The target is a DUF982 domain-containing protein from Mesorhizobium, a member of a family whose function is unknown; the sequence used may be only one domain of it.

Target: MQNPKFTQPVSVRAGTQDLETVITDVYECSSFLLRKWPGKRGPSHRAALQACHDASANKKPISSVRRAFALAAREAGILVGQ

The binder is a nanobody of 122 residues, numbered sequentially along the chain rather than by an antibody scheme.

Starting binder: QVQLQESGGGLVQAGGSLRLSCAASGRTDEIDLMGWFRQAPGKEREFVAAVFPSDGYTYNADSVKGRFTISRDNAKNTVSLQMNSLKPEDTAVYYCAALFLDPLRRKLAQYWGQGTQVTVSS

The site on the target is mostly helical, with loops at its edges. Its middle is greasy, around L34 and L49. Basic residues surround this patch: R35, R41 and R46, with K40 nearby. H45, H53, S30, S31 and S56 add polar groups, and D25 and E28 form an acidic corner beside Y27. All structures and effects described here are computed by a prediction model, not measured, and real binding may differ. Each variant is compared with the reference, meaning the best design so far.

## Q110S

Binder Q110, in CDR3, hydrogen-bonds to target H53 and packs against it. The edit puts a much shorter polar side chain in its place.

Relative to the reference, Q110S is predicted to make the interaction with the target stronger, and it becomes the new reference. S110 keeps both the hydrogen bond and the packing on H53, while binder L101 now also packs on target L34. The smaller side chain may let the loop settle closer, though the contacts do not prove it.

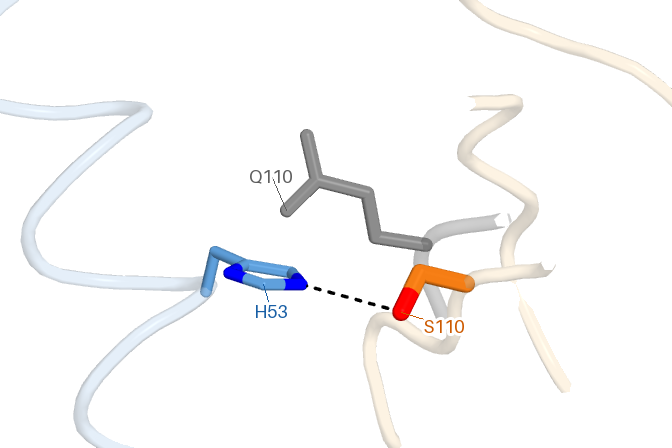
Close-up of Q110S beside target H53, with the old side chain in gray, the new one in orange and the target's residues in blue. Here and below, any dashes link polar atoms that lie close in one sampled model; the description keeps to bonds found in a majority of the models.

## L33E/L99A

Binder L33, in CDR1, only grazes target L34 and L49. Binder L99, in CDR3, makes slight contact with H53. One edit introduces a negative charge, and the other trims a side chain.

L33E/L99A likely makes a tighter binder than the reference, according to the model, and both edits are carried forward. E33 forms a salt bridge with target R46 and a hydrogen bond to H53, whereas A99 still just brushes H53. An acid facing a basic residue is a plausible source of the gain, but the two edits are not separated here. One contact is lost: the backbone hydrogen bond from binder L108 to S56.

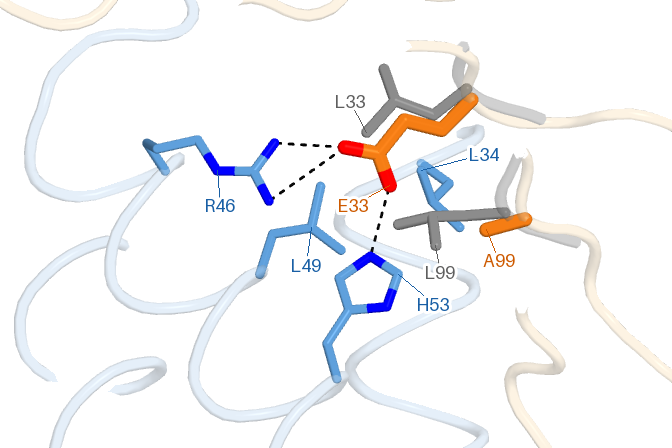
Close-up of L33E and L99A, with target L34, R46, L49 and H53.

## D55W/L101H

Binder D55, in CDR2, holds a salt bridge with target R41. Binder L101, in CDR3, packs on Y27, S30, S31, L34 and R35. The variant replaces the acid with a large aromatic ring and the leucine with a more polar one.

In this model, D55W/L101H appears to leave the binder much worse at binding the target, so the reference stands. W55 packs on L34, W37, R41 and H45, and H101 hydrogen-bonds to S30 and S31, but the whole binder shifts and E33 loses its salt bridge with R46. The new contacts seem not to repay the old ones; which edit does the harm is unclear from this variant.

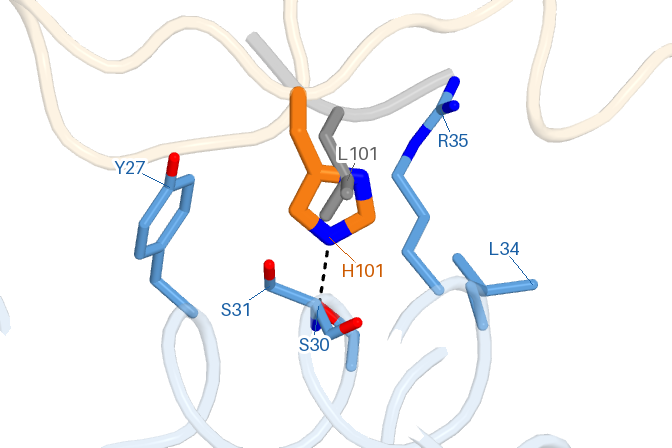
Close-up of the L101H edit, with target Y27, S30, S31, L34 and R35.

## E33L/S54Q

Binder E33 has its salt bridge with target R46 and hydrogen bond to H53. Binder S54, in CDR2, lies lightly against L34 and R41. The variant returns position 33 to leucine and lengthens the polar side chain at 54.

If E33L/S54Q were made, binding to the target would probably be compromised, and the reference is kept. L33 touches L34 and L49 only lightly, and Q54 finds no lasting partner on the target. Loss of the charge pairing with R46 is a likely contributor, though the S54Q edit may share the blame.

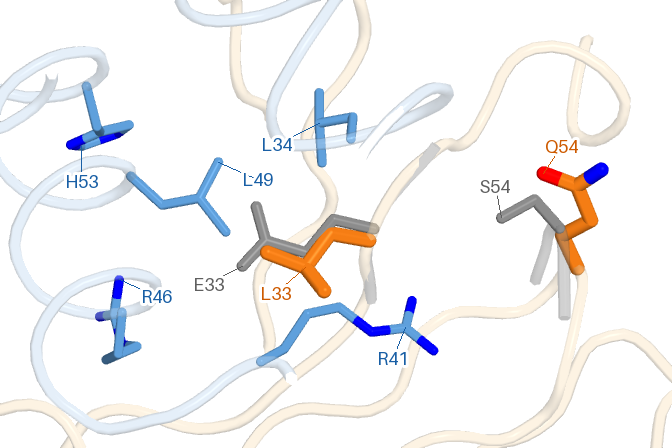
Close-up of E33L and S54Q, with target L34, R41, R46, L49 and H53.

## A50W/R106Y

Binder A50, in CDR2, makes marginal contact with target R46. Binder R106, in CDR3, reaches the acidic corner, with salt bridges to D25 and E28, packing on Y27 and a backbone hydrogen bond to N3; it also lies near K5, a like charge. Both edits bring in aromatic rings.

The predicted effect of A50W/R106Y is strongly unfavorable for binding, and neither edit is kept. The model does not settle on a reliable placement for this variant, so there are no new contacts to read. Tyrosine cannot replace the positive charge of R106, and tryptophan is far bulkier than alanine; either could matter.

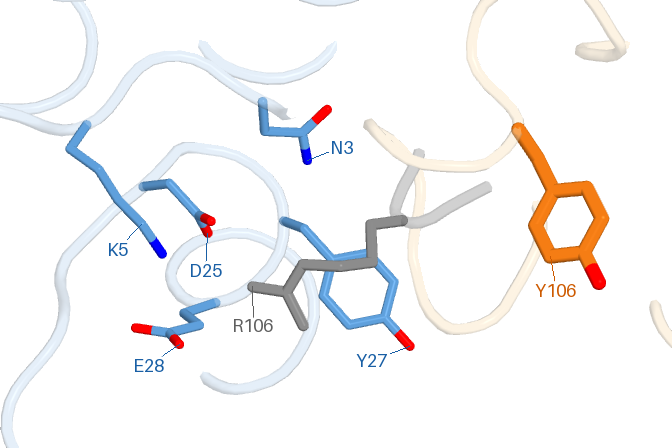
Close-up of the R106Y edit laid onto the reference's pose, with target N3, K5, D25, Y27 and E28.

## E33L/S110V

Binder E33 again starts with its links to target R46 and H53, and binder S110 hydrogen-bonds to H53. This variant makes both positions nonpolar.

If you make E33L/S110V in this binder, predicted binding to the target goes down, and the reference does not change. L33 packs on L34 and V110 packs on H53, but neither offers the polar contacts that were there before. The gain in greasy contact apparently does not make up for them, and the pair cannot say how much each edit costs.

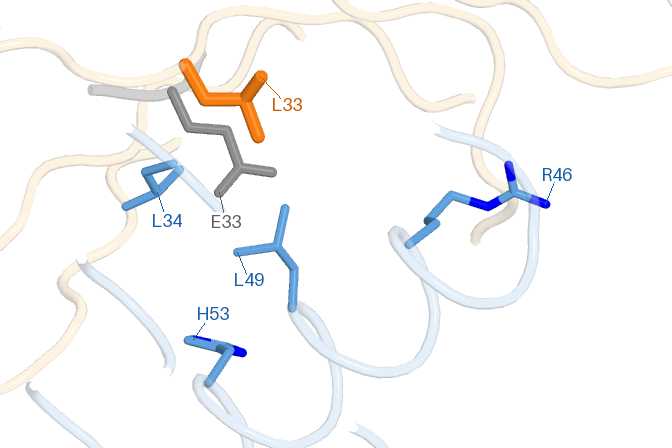
Close-up of the E33L edit, with target L34, R46, L49 and H53.

## S54V/L108T

Binder S54 lightly touches target L34 and R41. Binder L108, in CDR3, packs on S30, C52 and H53. Here a small polar residue becomes nonpolar, while a greasy one becomes polar.

Relative to the reference, S54V/L108T is expected to make the interaction with the target stronger, and both edits join the reference. V54 packs on R35. T108 hydrogen-bonds to H53 and S56, still packs on H53, and its backbone hydrogen-bonds to S56. S110 gives up its own hydrogen bond to H53. Threonine's polar group plausibly suits this histidine and serine better than leucine does, but the credit may be shared with V54.

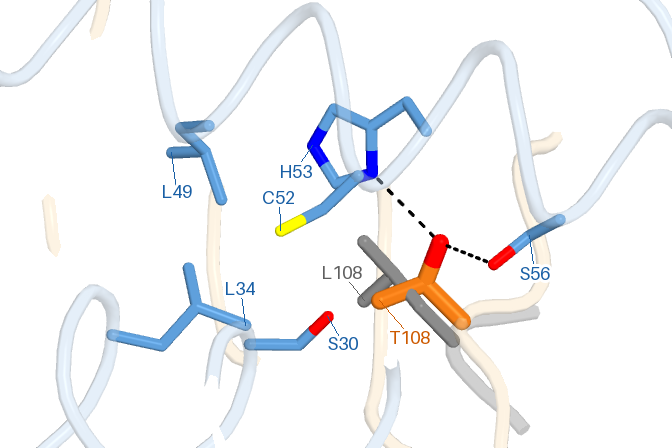
Close-up of the L108T edit, with target S30, L34, L49, C52, H53 and S56.

## D102S/K107F

Binder D102, in CDR3, comes only slightly into contact with target Y27, and binder K107 packs on S56. The variant removes a charge at each position and adds an aromatic ring at 107.

D102S/K107F likely makes a much looser binder than the reference in this model, so it is set aside. The predicted placement is too uncertain to give trustworthy contacts. Those lost do not look large enough to explain so big a drop, and the cause stays open.

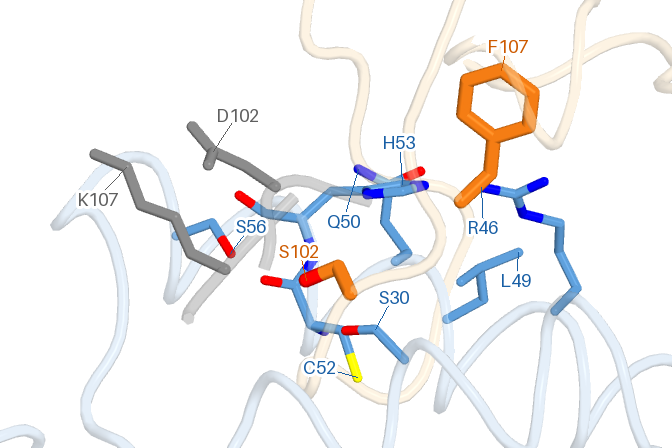
Close-up of D102S and K107F laid onto the reference's pose, with target S30, R46, L49, Q50, C52, H53 and S56.

## E33Q

Binder E33 holds its salt bridge with target R46 and hydrogen bond to H53. Glutamine has nearly the same size and shape but no charge, and this edit is made alone.

In this model, E33Q appears to leave the binder worse at binding the target, and E33 stays. Q33 packs on L34 but makes neither of the earlier polar contacts, and T108 also loses its hydrogen bond to H53. Because size hardly changes, the negative charge itself is probably what this position needs opposite R46.

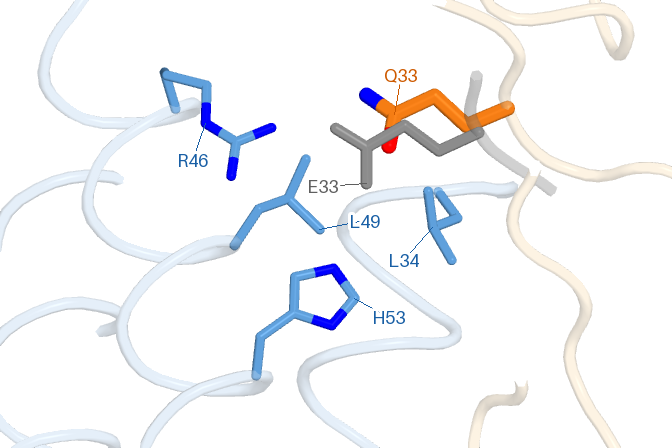
Close-up of E33Q, with target L34, R46, L49 and H53.

## D32S/D102P

Binder D32, in CDR1, packs on target L34 and forms a salt bridge with R35. Binder D102 has its slight contact with Y27. One edit removes an acid, and the other introduces a rigid proline into CDR3.

If D32S/D102P were made, binding to the target would probably be severely compromised, and the reference holds. No dependable placement emerges from the prediction. Serine cannot pair with R35 as an acid does, and proline may disturb the loop's shape, but the two effects cannot be told apart.

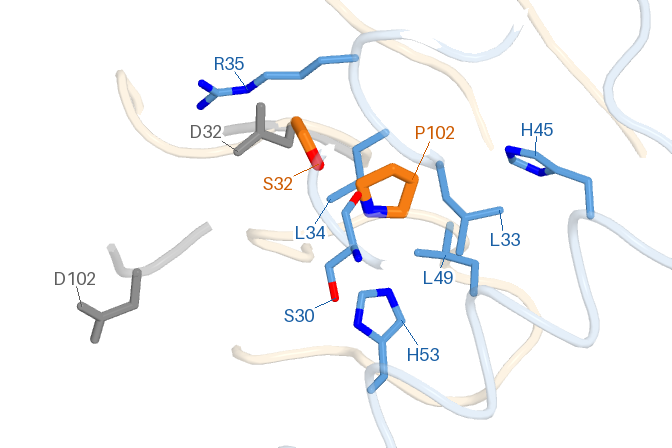
Close-up of D32S and D102P laid onto the reference's pose, with target residues including S30, L34, R35, L49 and H53.

## F52S/R106D

Binder F52, in CDR2, packs on target L34, R41, H45 and L49. Binder R106 pairs with D25 and E28 and packs on N3 and Y27. The variant swaps a large ring for a small polar group and reverses the charge at 106.

The predicted effect of F52S/R106D is strongly unfavorable for binding, and both original residues remain. The model again gives no pose it can stand behind. Losing a broad greasy contact and placing an acid near two acids are both reasonable causes, and this variant does not divide them.

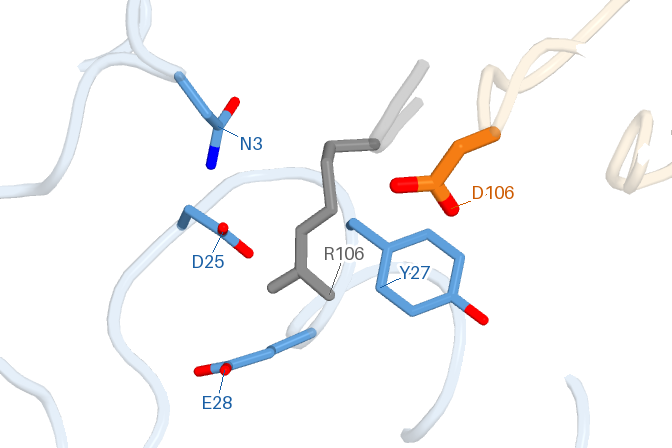
Close-up of the R106D edit laid onto the reference's pose, with target N3, D25, Y27 and E28.

## T108Y

Binder T108 hydrogen-bonds to target H53 and S56, packs on H53, and adds a backbone hydrogen bond to S56. Tyrosine, tried alone, offers a hydroxyl as well, but on a much larger ring.

If you make T108Y in this binder, predicted binding goes down, and T108 is retained. Y108 packs widely, on S30, L34, L49, C52 and H53, yet its hydrogen bonds are gone, as is the one from E33 to H53. More surface contact seems not to replace the polar contacts of a small side chain here.

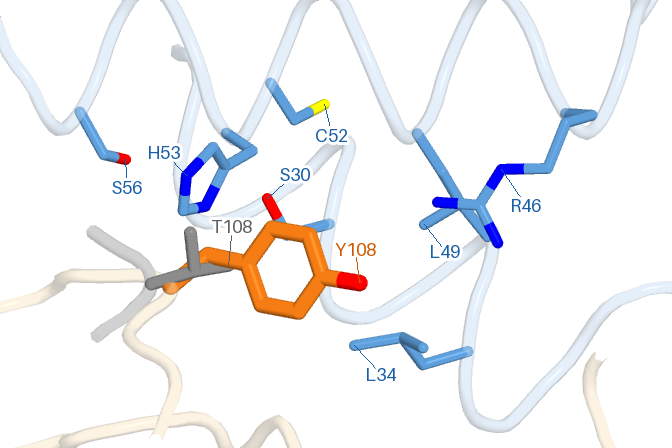
Close-up of T108Y, with target S30, L34, R46, L49, C52, H53 and S56.

## D32E/F52R

Binder D32 pairs with target R35 and packs on L34, while binder F52 packs on L34, R41, H45 and L49. The variant lengthens the acid and turns the aromatic ring into a positive charge.

Relative to the reference, D32E/F52R is predicted to make the interaction with the target weaker, and it is not adopted. E32 keeps the salt bridge with R35. R52 loses the packing and sits near R41, a like charge, while D55 loses its salt bridge with that same arginine. The arginine at 52 is the likelier problem, though the edits were not tested apart.

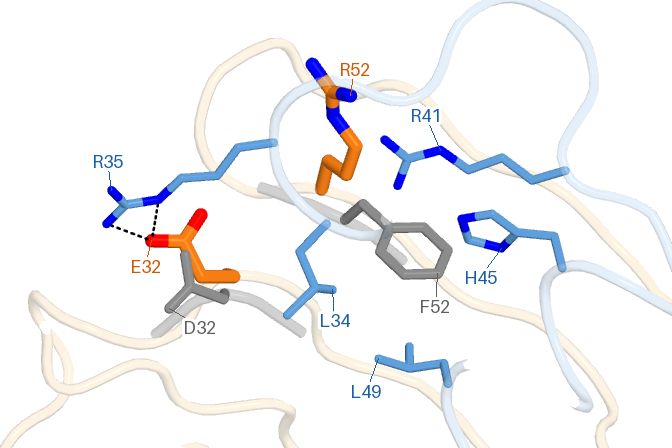
Close-up of D32E and F52R, with target L34, R35, R41, H45 and L49.

## Y59W/R106D

Binder Y59, in CDR2, packs on target G42, P43 and R46. Binder R106 has its salt bridges with D25 and E28. The variant enlarges one aromatic side chain and reverses the charge at the other position.

Y59W/R106D likely makes a looser binder than the reference, by this prediction, and is dropped. W59 gains contact with R41, including a hydrogen bond to its backbone, and keeps its other packing. D106 still packs on N3 and Y27 but now lies near D25, acid against acid. That repulsion probably outweighs what W59 adds.

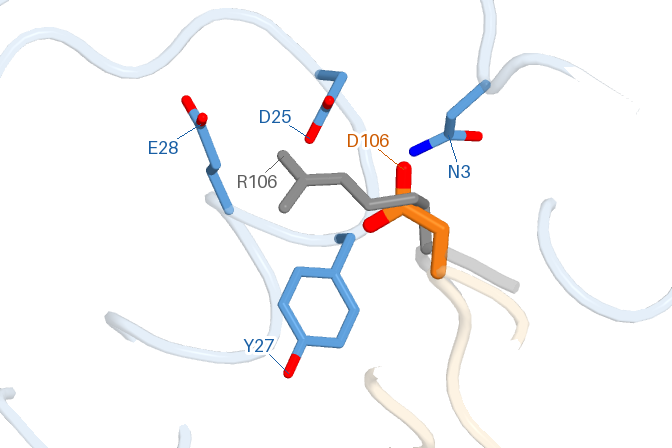
Close-up of the R106D edit, with target N3, D25, Y27 and E28.

## D55V/K107A

Binder D55 forms a salt bridge with target R41, and binder K107 packs on S56. Both edits leave smaller or uncharged side chains.

In this model, D55V/K107A appears to leave the binder much worse at binding the target, and the reference is unchanged. V55 hardly meets R41, and A107 makes only faint contact with Y27. Loss of the charge pairing at R41 is a sensible partial reason, but K107A may contribute too.

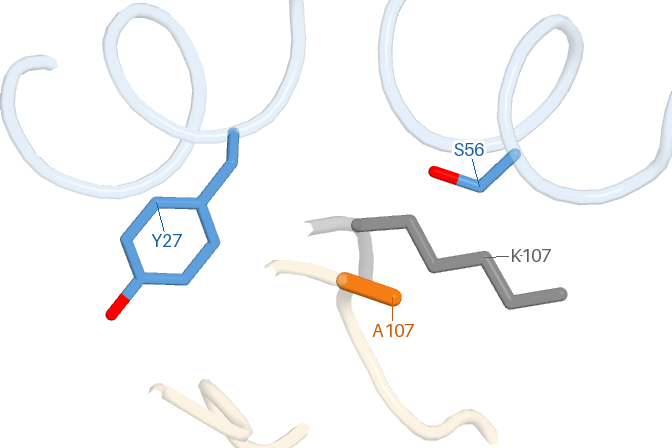
Close-up of the K107A edit, with target Y27 and S56.

## L101H

Binder L101 packs on target Y27, S30, S31, L34 and R35. Histidine is tried here with no other edit.

If L101H were made, binding to the target would probably be badly compromised, so L101 stays. H101 packs only on Y27 and R35, losing S30, S31 and L34. A more polar ring seems a poor substitute for leucine in this pocket. The edit alone is enough for a large predicted loss, which bears on the earlier variant that paired it with D55W.

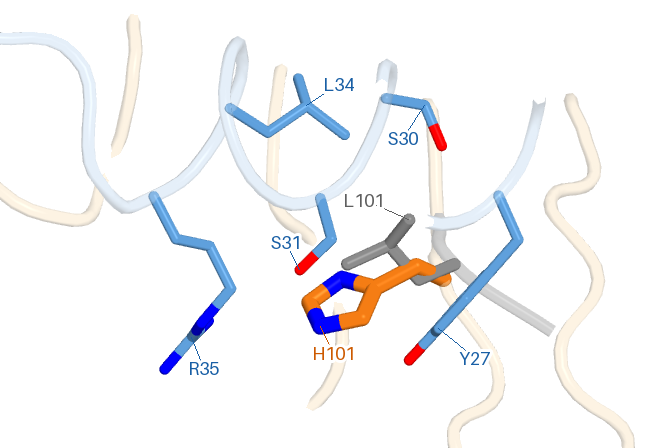
Close-up of L101H, with target Y27, S30, S31, L34 and R35.

## Y59S/L101M

Binder Y59 packs on target G42, P43 and R46, and binder L101 packs on its five neighbors. The variant cuts the tyrosine down to serine and exchanges leucine for another flexible, nonpolar side chain.

The predicted effect of Y59S/L101M is neutral for binding, and with no gain the reference is kept. S59 only skims R41, while M101 packs on the same five residues as leucine. Methionine thus seems an acceptable stand-in, and Y59 may matter modestly, unless a gain at one position hides a loss at the other.

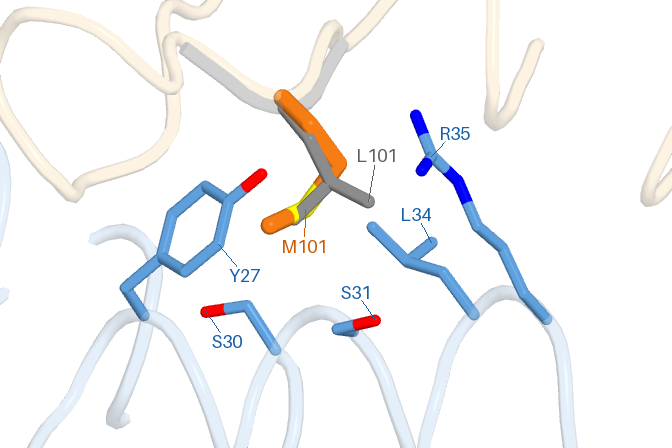
Close-up of the L101M edit, with target Y27, S30, S31, L34 and R35.

## Y59F/D102P

Binder Y59 packs on target G42, P43 and R46, and binder D102 touches Y27 slightly. One edit removes only a hydroxyl; the other puts proline in CDR3.

If you make Y59F/D102P in this binder, predicted binding goes down sharply, and the reference remains as it was. The model finds no placement it can support. Phenylalanine is a mild change, so proline is the stronger suspect, but the contacts do not settle it.

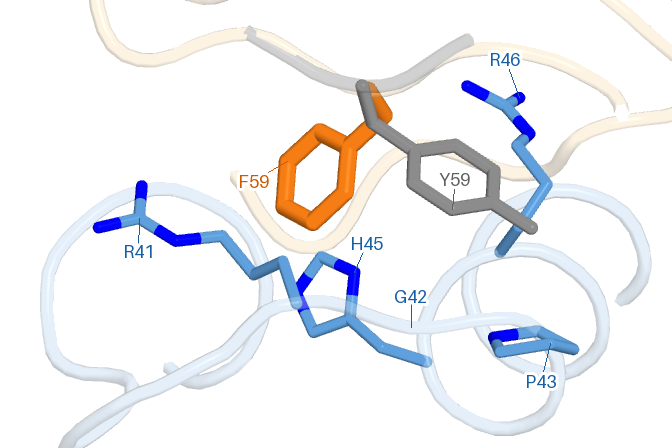
Close-up of the Y59F edit laid onto the reference's pose, with target R41, G42, P43, H45 and R46.

## The final design

The best design carries Q110S, L33E, L99A, S54V and L108T. It is predicted to bind far better than the starting binder, with a confidently modelled interface.

Final binder: QVQLQESGGGLVQAGGSLRLSCAASGRTDEIDEMGWFRQAPGKEREFVAAVFPVDGYTYNADSVKGRFTISRDNAKNTVSLQMNSLKPEDTAVYYCAAAFLDPLRRKTASYWGQGTQVTVSS

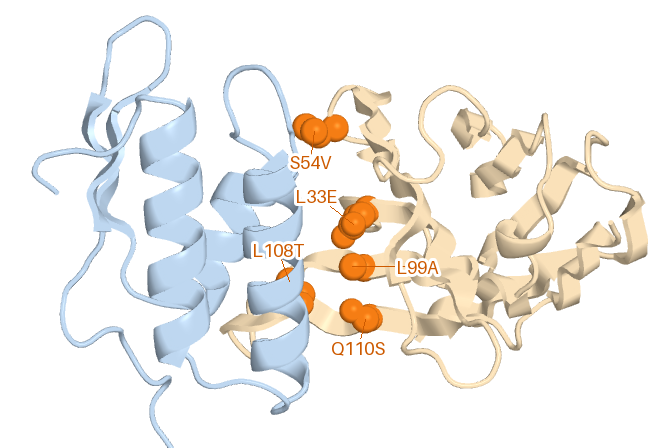
The whole final complex, with the target in pale blue, the binder in pale orange and the side chains that differ from the start shown as orange spheres.

## What this target wants from a binder

The predictions favor acids facing the target's basic residues. The clearest case is position 33, where glutamate meets R46 and H53: removing only its charge weakens predicted binding. D32 opposite R35 and D55 opposite R41 fit the same pattern, but were changed only alongside other residues.

Position 101 needs a nonpolar side chain that fills the space among Y27, S30, S31, L34 and R35. Leucine serves well, methionine appears tolerable, and histidine is costly even alone. F52 probably plays a similar role over L34 and L49, where serine and arginine both appeared in weaker variants.

Position 108 favors a small polar residue that can hydrogen-bond to H53 and S56; threonine does better than tyrosine, despite tyrosine's wider packing. At 110, serine is enough.

R106 suits the acidic corner at D25 and E28. Every variant that replaced it fared worse, always with a second edit present. Position 59 looks more forgiving. Changes at D102 always accompanied large predicted losses, so it is best left alone, though its own part is unproven.

What to avoid, then, is a positive charge near R41, a negative one near D25, and trading well-matched polar contacts for sheer bulk.